The target is ribose 5-phosphate isomerase B from Clostridia: MKIGFGNDHAARGEIRAELMEHLKSRGHEVVDFGYAGEGAADYPVYARKVAHAVLSGEVECGILVCGTGIGMSIAANKVHGIRCAVCPDAYSAEKAREHNNANMIAIGARVVGPESLKVIMDSYLGATYNPKYDHRIAQIAEIEQAGE

The starting antibody Fv, with VH and VL each numbered sequentially: VH: EVKLHQSGAELVNPGASVKISCKAPGYNFAVPGIEWVKQRPGHGLEWIGEINLKNGKTNYNEKFKDKATFTADTSSNTAYMQLSSLTSDDSAVYYCAKEAIVYWGQGTTVTVSS VL: DIELTQSPSSMYASLGERVTITCKASQDVDNAINWFQQKPGKSPKTLIYHADTLLDGVPSRFSGSGSGQDYSLIISSLEFEDMGIYYCLQMDKNTATFGGGTKLELK

Co-folded model of the target and the binder:
Amino acid sequence: MKIGFGNDHAARGEIRAELMEHLKSRGHEVVDFGYAGEGAADYPVYARKVAHAVLSGEVECGILVCGTGIGMSIAANKVHGIRCAVCPDAYSAEKAREHNNANMIAIGARVVGPESLKVIMDSYLGATYNPKYDHRIAQIAEIEQAGE
Amino acid sequence: EVKLHQSGAELVNPGASVKISCKAPGYNFAVPGIEWVKQRPGHGLEWIGEINLKNGKTNYNEKFKDKATFTADTSSNTAYMQLSSLTSDDSAVYYCAKEAIVYWGQGTTVTVSS
Amino acid sequence: DIELTQSPSSMYASLGERVTITCKASQDVDNAINWFQQKPGKSPKTLIYHADTLLDGVPSRFSGSGSGQDYSLIISSLEFEDMGIYYCLQMDKNTATFGGGTKLELK
């Protein structure tokens, strides 16, 4: 798959490199949206970049990595058309795709170790959406369309 | 409150083709699938297949893959089903549906004259 | 292919009676069951989706239950407007199949 990868300072340096290399070793193409710097990062900037890449079709899905995944998920979900799930474990990651058709996930580098992050990403990427949930997905989109 | 609006009834000759339309105004691309269903008295309901209105991708029931052809016009939110080489067995009411067959169109009656 | 067997194929019931219609799948369909009603000459009207979830605007006397291979539609107190044919359908793993229907008539 072609994957948009985004992170904040909690996943900078060796962690982001290790995670992106894992995705490449699984046969995925990774588009790196950053943050590649050394200082603190404004996580909404990078969540937003990946979200737009998903919507434009530049990438097939997005993976966001920050301390907990929560902040980047909140920011990504403000972009219309994005369904970003915080995934603390492999079961949540599988269901994020299978049940909720998440087009992005967010994971926490301070919540789990690097090997667990890899398993979470693999579980999301290996899952297939089940269309039996379409009516519920449509209701999510209706809330968004209404601008509530 | 999206209503599926199908084209009108068709009376056609054996061996001909017919094309049925299904318009979905206010279409939600988060759930872009349109299903097609055949109903005949005494034969129940049969799923023909689906089309994705966003990207045109199709999935056919194997039984109908040589009978039905799906197309879409994304700009008008309209799905089409063409039925070819019509026989009396193709006389039926045809429905489009959406959101995993939760909402149904009004149906299109196709009558193949003998 | 997944087969759905509805029971009964037809029935008579009195106003106010509790009515139960069953749908048995040939394999586990993981709650991918919809129930719909069809009146003569009309298009189908969905009542229940995902085995047990009532569609908005459907009267609360309708309910769905079940899991695995065995599913039921229940009308707690039959009303005159409930006459018609009831169908189950399954839509698991990108295919759909339909039950044979249950014709419900006033006794």
């Amino acid at each position: 798959m072609k994957i948009g990868f985004g992170n904040d300072h909690a996943a900078r340096g060796e962690i982001r490199a290790e995670l992106m290399e894992h995705l490449k070793s699984r046969g995925h193409e990774v588009v790196d949206f950053g943050y590649a710097g050394e200082g603190a990062a404004d996580y909404p900037v990078y969540a937003r970049k990946v979200a737009h890449a998903v919507l434009s079709g530049e990438v097939e899905c997005g993976i966001l990595v920050c301390g907990t995944g929560i902040g980047m998920s909140i920011a990504a979900n403000k972009v219309h058309g994005i369904r970003c799930a915080v995934c603390p474990d492999a079961y949540s990651a599988e269901k994020a795709r299978e049940h909720n058709n998440a087009n992005m996930i967010a994971i926490g580098a301070r919540v789990v170790g690097p090997e667990s992050l890899k398993v979470i990403m693999d579980s999301y990427l290996g899952a297939t959406y089940n269309p039996k949930y379409d009516h519920r997905i449509a209701q999510i989109a209706e809330i968004e369309q209404a601008g509530e | 409150e999206v209503k599926l609006h199908q084209s009108g009834a068709e009376l056609v000759n054996p061996g001909a083709s017919v094309k049925i339309s299904c318009k979905a105004p206010g279409y939600n691309f988060a759930v872009p699938g349109i299903e097609w269903v055949k109903q005949r008295p005494g034969h129940g309901l049969e799923w023909i297949g689906e089309i994705n209105l966003k990207n045109g991708k199709t999935n056919y029931n194997e039984k109908f893959k040589d009978k039905a052809t799906f197309t879409a016009d994304t700009s008008s939110n309209t799905a089409y089903m063409q039925l070819s080489s019509l026989t009396s067995d193709d006389s039926a009411v045809y429905y489009c549906a959406k959101e995993a067959i939760v909402y149904w169109g009004q149906g299109t009656t196709v009558t193949v004259s003998s | 292919d997944i087969e759905l067997t509805q029971s009964p194929s037809s029935m008579y019931a009195s106003l106010g009676e509790r009515v139960t219609i069953t749908c048995k799948a040939s394999q586990d369909v993981d709650n991918a069951i919809n129930w719909f009603q069809q009146k003569p000459g009309k298009s189908p009207k969905t009542l229940i989706y995902h085995a047990d979830t009532l569609l908005d605007g459907v009267p609360s006397r309708f309910s769905g239950s079940g899991s695995g291979q065995d599913y039921s539609l229940i009308i707690s107190s039959l009303e005159f407007e409930d006459m018609g044919i009831y169908y189950c359908l399954q839509m698991d793993k990108n295919t759909a199949t339909f039950g044979g229907g249950t014709k419900l008539e006033l006794k």

Nothing here is measured in a lab; the structures and the effect of every mutation are computed predictions.

## Mutant 1: VH Y103S, VL Y49F

Once VH Y103S and VL Y49F are introduced, predicted binding weakens. Both tyrosines lie against target H135. Serine removes a ring and phenylalanine a hydroxyl, but the mutant cannot be placed reliably, so we cannot tell which loss matters. The starting design remains the baseline.

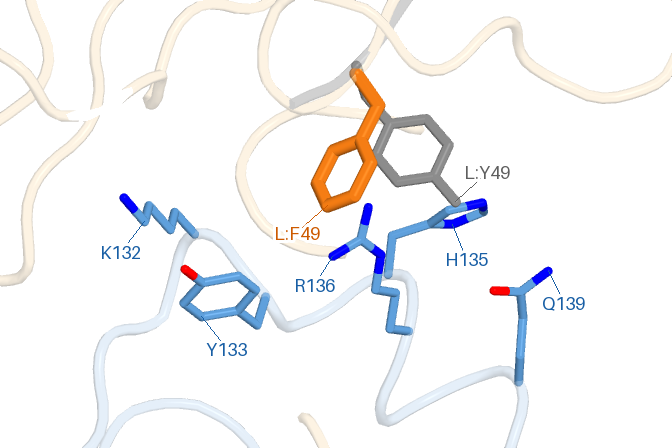
VL Y49F near target K132, H135, R136 and Q139, with the old side chain gray, the new one orange and target residues blue. Dashes in these pictures mark polar contacts in a single prediction; some don't hold up in repeat predictions, and the text doesn't count them.

## Mutant 2: VH G33R, VL M91H

Given VH G33R and VL M91H, the mutant is expected to bind better than the baseline. Where glycine makes no lasting contact, VH R33 rests on target P131 and forms a salt bridge with D134. VL H91, like the methionine, only grazes the target. Elsewhere, VH N28 loses its hydrogen bond to the target A138 backbone, and VH E99 no longer sits near the like charge of target E142. The arginine offers a plausible explanation, though it is not tested alone. Both mutations carry forward.

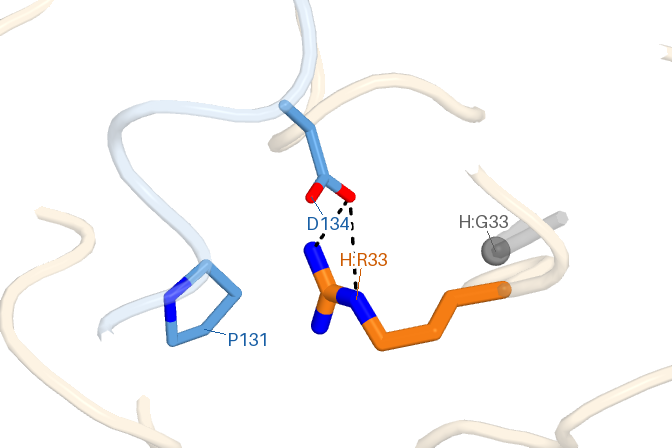
VH G33R with target P131 and D134.

## Mutant 3: VH E99K, VL Y49N

Next come VH E99K and VL Y49N: predicted affinity is much worse. In the baseline, VH E99 hydrogen-bonds to target H135, while VL Y49 leans on that histidine and hydrogen-bonds to target Q139. Reversing a charge and removing a ring may disrupt the histidine's surroundings, but there is no trustworthy mutant structure to check. Neither is kept.

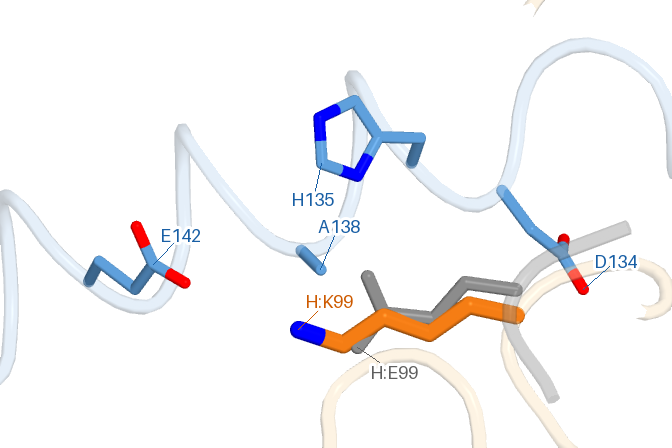
VH E99K with target D134, H135, A138 and E142.

## Mutant 4: VL T53D

As modelled, VL T53D appears to leave the antibody better at binding. The baseline's threonine only brushes target R136, whereas aspartate forms a salt bridge with it. VL Y49 now also meets R136, and trades its hydrogen bond with target Q139 for one to the K132 backbone, while VL L55 loses contact with target H135. Pairing the arginine's charge probably drives the gain, and VL D53 joins the baseline.

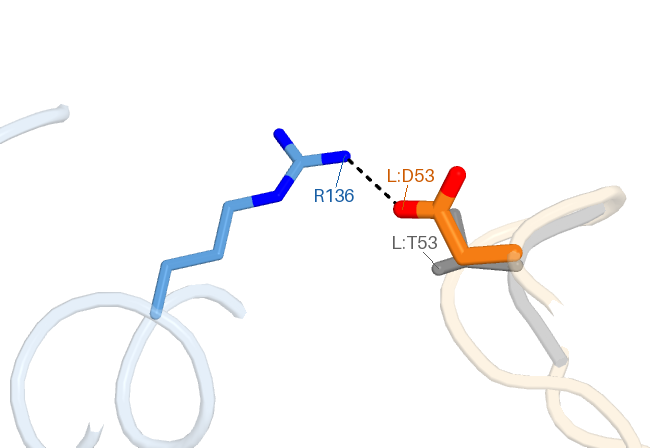
VL T53D with target R136.

## Mutant 5: VL D53Q

The predicted affinity of VL D53Q seems lower than the baseline's. Glutamine is polar but neutral, and the salt bridge to target R136 disappears. VL Y49 and H50 also stop packing against that arginine, and VL Y49 loses its bond to the target backbone. Since neither threonine nor glutamine matches aspartate, negative charge looks like the useful property. VL D53 stays.

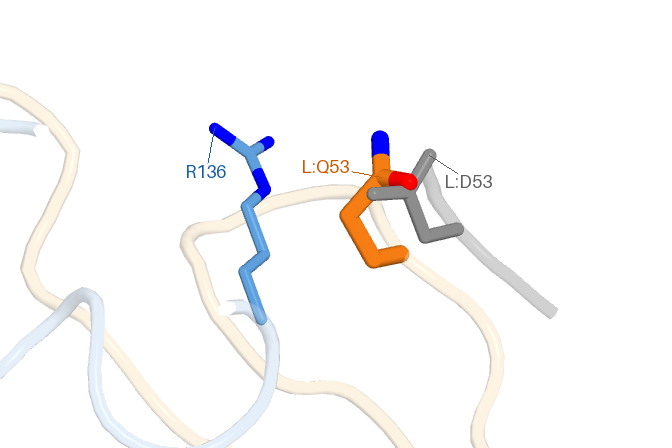
VL D53Q with target R136.

## Mutant 6: VH E99M, VH A100R

Computed binding after VH E99M and VH A100R is weaker. Methionine still lies against target H135 and A138 but lacks glutamate's hydrogen bond. Arginine contacts target P131 and D134, giving up alanine's contact with K132. VH Y103 and VL Y49 gain hydrogen bonds to target H135, apparently too little compensation, and VL Y49 lets go of target R136 and the K132 backbone. The baseline stands.

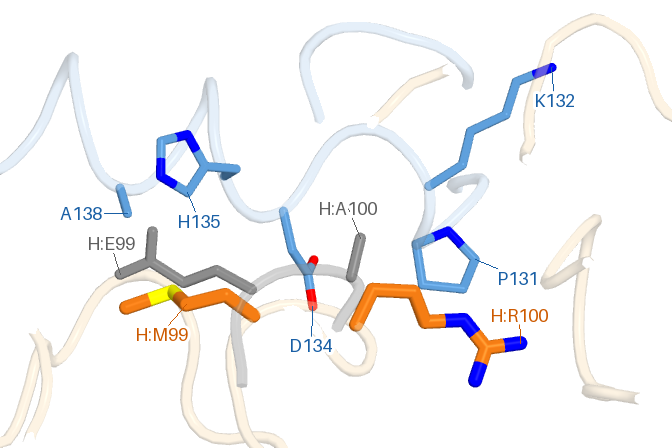
VH E99M and A100R with target P131, K132, D134, H135 and A138.

## Mutant 7: VH A30T, VL Y49F

Once VH A30T and VL Y49F are in place, the modelled interaction weakens. Threonine makes firmer contact with target I137 than alanine does. Phenylalanine stays against target H135, but cannot hydrogen-bond to the K132 backbone and loses contact with R136. The missing hydroxyl is a likely cost, although the pair does not isolate it. Both are dropped.

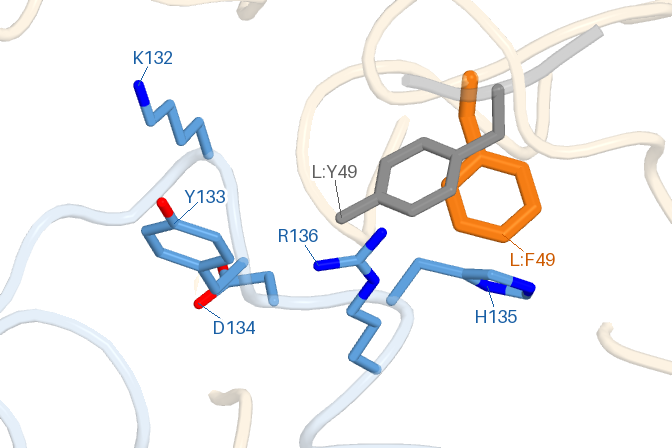
VL Y49F with target K132, H135 and R136.

## Mutant 8: VL V29Q, VL A32Q

Given VL V29Q and VL A32Q, binding is expected to fall far short of the baseline. VL Q29 loses valine's faint contact with target K132, while VL Q32 still touches that lysine. However, VL D30 loses its salt bridge and backbone hydrogen bond to it, and VL D92 its hydrogen bond to target N130. Despite new contacts elsewhere, the larger side chains may distort the loop cradling the lysine. Neither carries forward.

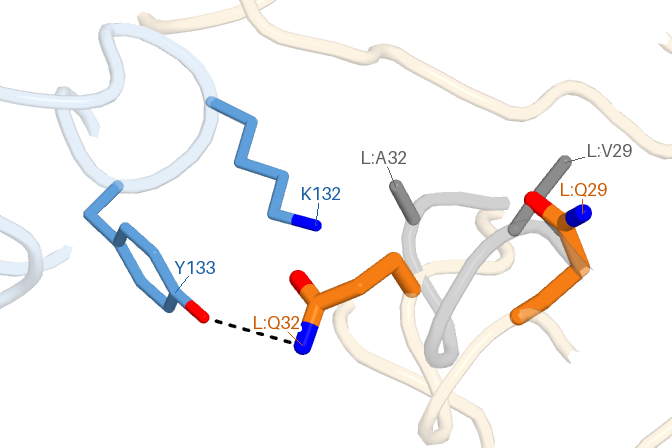
VL A32Q and V29Q with target K132 and Y133.

## Mutant 9: VH E99N, VL Y49L

Now take VH E99N and VL Y49L: predicted affinity drops sharply. Both new residues touch target H135, but the original hydrogen bonds to H135 and the K132 backbone are gone. VL D92 also loses its bonds to target N130 and K132. VL H50 picks up hydrogen bonds to target R136 and the K132 backbone, which apparently cannot make up the difference. The baseline is unchanged.

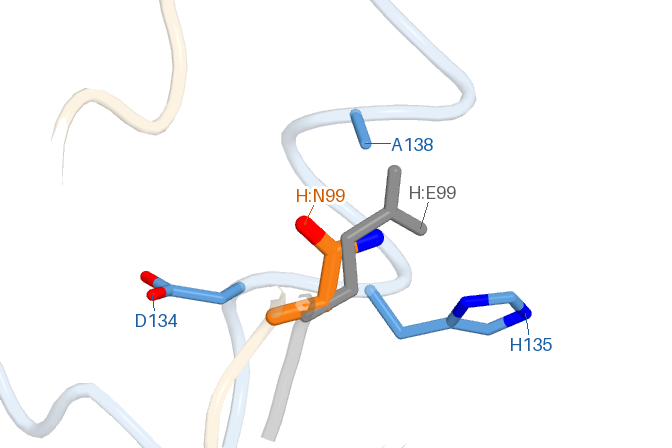
VH E99N with target D134, H135 and A138.

## Mutant 10: VH V102L, VL D53N

In this model, VH V102L with VL D53N appears to leave the antibody worse at binding. Leucine meets target H135 as valine does, but asparagine forfeits the salt bridge to R136. Nearby, VH E99, VH A100 and VL Y49 each lose some contact. Asparagine is nearly aspartate's shape, so this again suggests charge matters, though leucine's bulk could contribute. Both are discarded.

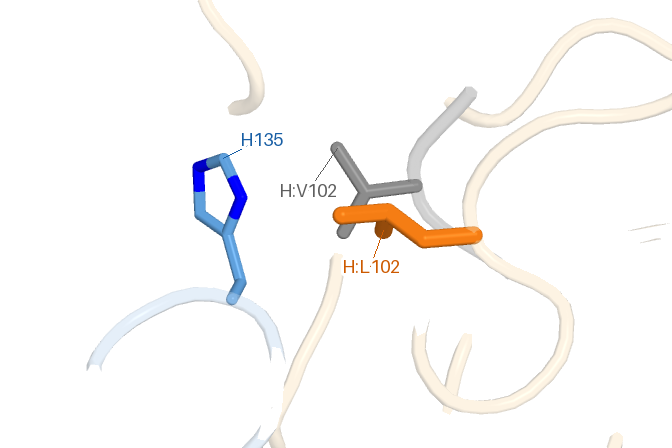
VH V102L with target H135.

## Mutant 11: VH V31A, VH V102S

Binding after VH V31A and VH V102S is predicted to be weaker. VH V31 spans target D134, I137 and A138, whereas alanine reaches only D134. Serine scarcely meets target H135, where VH V102 sits snugly. Both mutations strip nonpolar surface from the interface with the helix, so either could be responsible. The valines stay.

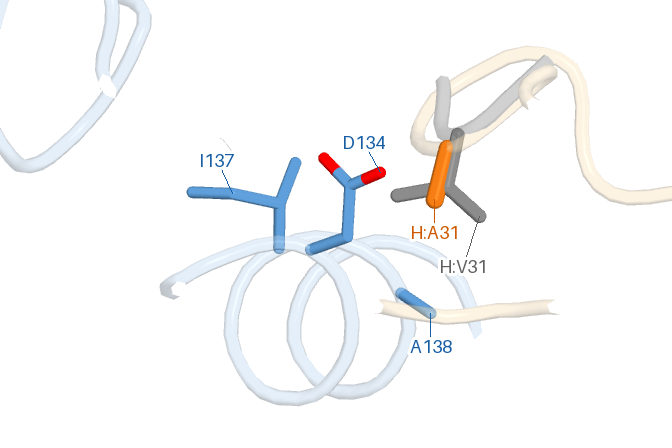
VH V31A with target D134, I137 and A138.

## Mutant 12: VH E99L, VL Y49N

Once VH E99L and VL Y49N are introduced, the computed interaction weakens. Leucine covers target D134, H135 and A138 but cannot supply glutamate's hydrogen bond. Asparagine only skims target K132 and H135, losing tyrosine's packing and its bond to the backbone. Nonpolar contact seems a poor substitute for these interactions, and the baseline holds.

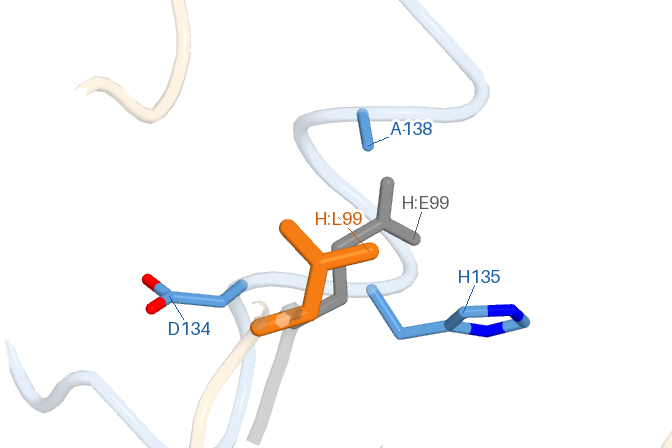
VH E99L with target D134, H135 and A138.

## Mutant 13: VH V31P, VL D30L

Given VH V31P and VL D30L, the mutant is expected to bind far less well than the baseline. Proline keeps contact with target D134 and A138 but loses I137. VL L30 retains the backbone hydrogen bond to target K132, without the salt bridge. Lost charge pairing and a proline-constrained loop could both contribute. Neither is retained.

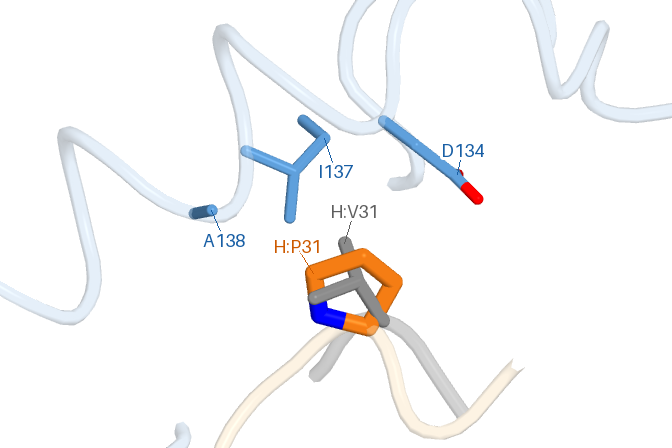
VH V31P with target D134, I137 and A138.

## Mutant 14: VH N28T, VH R33G

Here we have VH N28T and VH R33G: predicted affinity worsens. Threonine gives up only a glancing contact with target A141, while the return to glycine removes arginine's packing against target P131. VL H91 is still present, which supports a role for the arginine in mutant 2, although VH N28T clouds the comparison. The baseline stays.

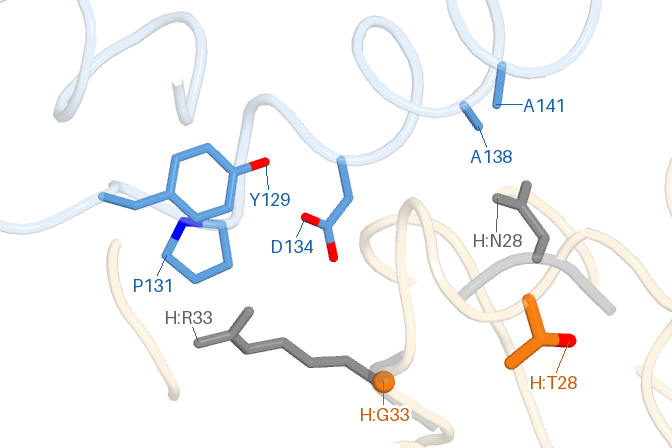
VH R33G and N28T with target P131, D134, A138 and A141.

## Mutant 15: VL N94G, VL A96G

As modelled, VL N94G and VL A96G appear to improve binding. VL N94 grazes target P131, its replacement grazes N130 and P131, and VL position 96 has no consistent contact either way. The contacts do not explain the gain; perhaps glycine lets CDR-L3 settle more comfortably. This becomes the baseline.

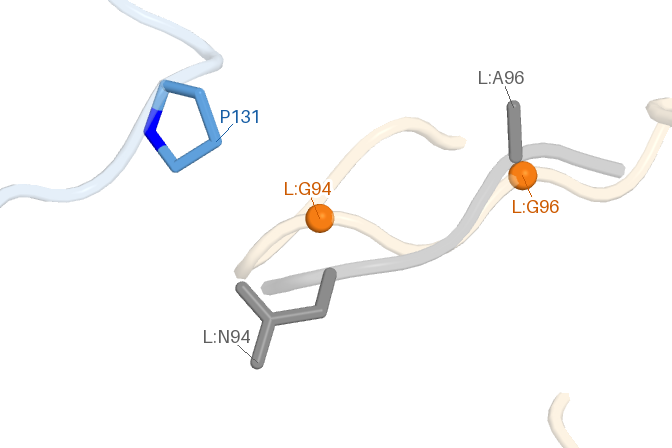
VL N94G and A96G with target P131.

## Mutant 16: VL H50K

The predicted affinity of VL H50K seems far lower than the baseline's. The histidine nestles against target K132, Y133 and R136. Lysine would replace its ring with a positive charge amid basic neighbours, so repulsion is plausible, though no dependable placement emerges to confirm it. VL H50 stays.

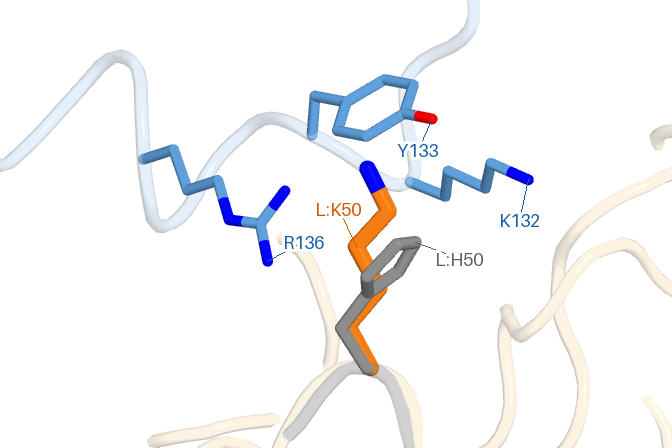
VL H50K laid onto the earlier design's pose, with target K132, Y133 and R136.

## What the target wants

The best design is mutant 15, carrying VH G33R and VL T53D, M91H, N94G and A96G. It is predicted to bind far better than the start, with moderate confidence in its interface.

Its sequence: VH: EVKLHQSGAELVNPGASVKISCKAPGYNFAVPRIEWVKQRPGHGLEWIGEINLKNGKTNYNEKFKDKATFTADTSSNTAYMQLSSLTSDDSAVYYCAKEAIVYWGQGTTVTVSS VL: DIELTQSPSSMYASLGERVTITCKASQDVDNAINWFQQKPGKSPKTLIYHADDLLDGVPSRFSGSGSGQDYSLIISSLEFEDMGIYYCLQHDKGTGTFGGGTKLELK

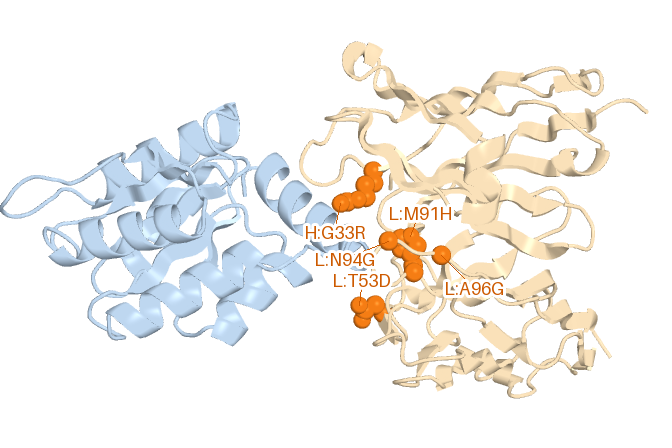
The whole final complex, target pale blue and binder pale orange, with side chains that differ from the start as orange spheres.

The predictions favor complementary charges along the target's N130 to A138 stretch: aspartates at VL 30 and 92 for target K132, aspartate at VL 53 for target R136, and arginine at VH 33 for target D134 and neighbouring P131.

Around target H135, they favor packing combined with hydrogen bonds. VH E99 bonds to the histidine, VH V102 and Y103 lie against it, and VL Y49 adds a ring while bonding to the target backbone. VH V31 covers the adjacent helix surface, and VL H50 fits beside target Y133. Small residues appear to suit VL 32 and VH 100, as does the glycine pair at VL 94 and 96.

The changes to avoid are neutralizing the interface acids, putting lysine at VL 50, trimming the tyrosines or valines, and crowding target K132. The evidence is cleanest at VL 50 and 53, which are mutated alone; the rest is inferred from contacts and paired mutations.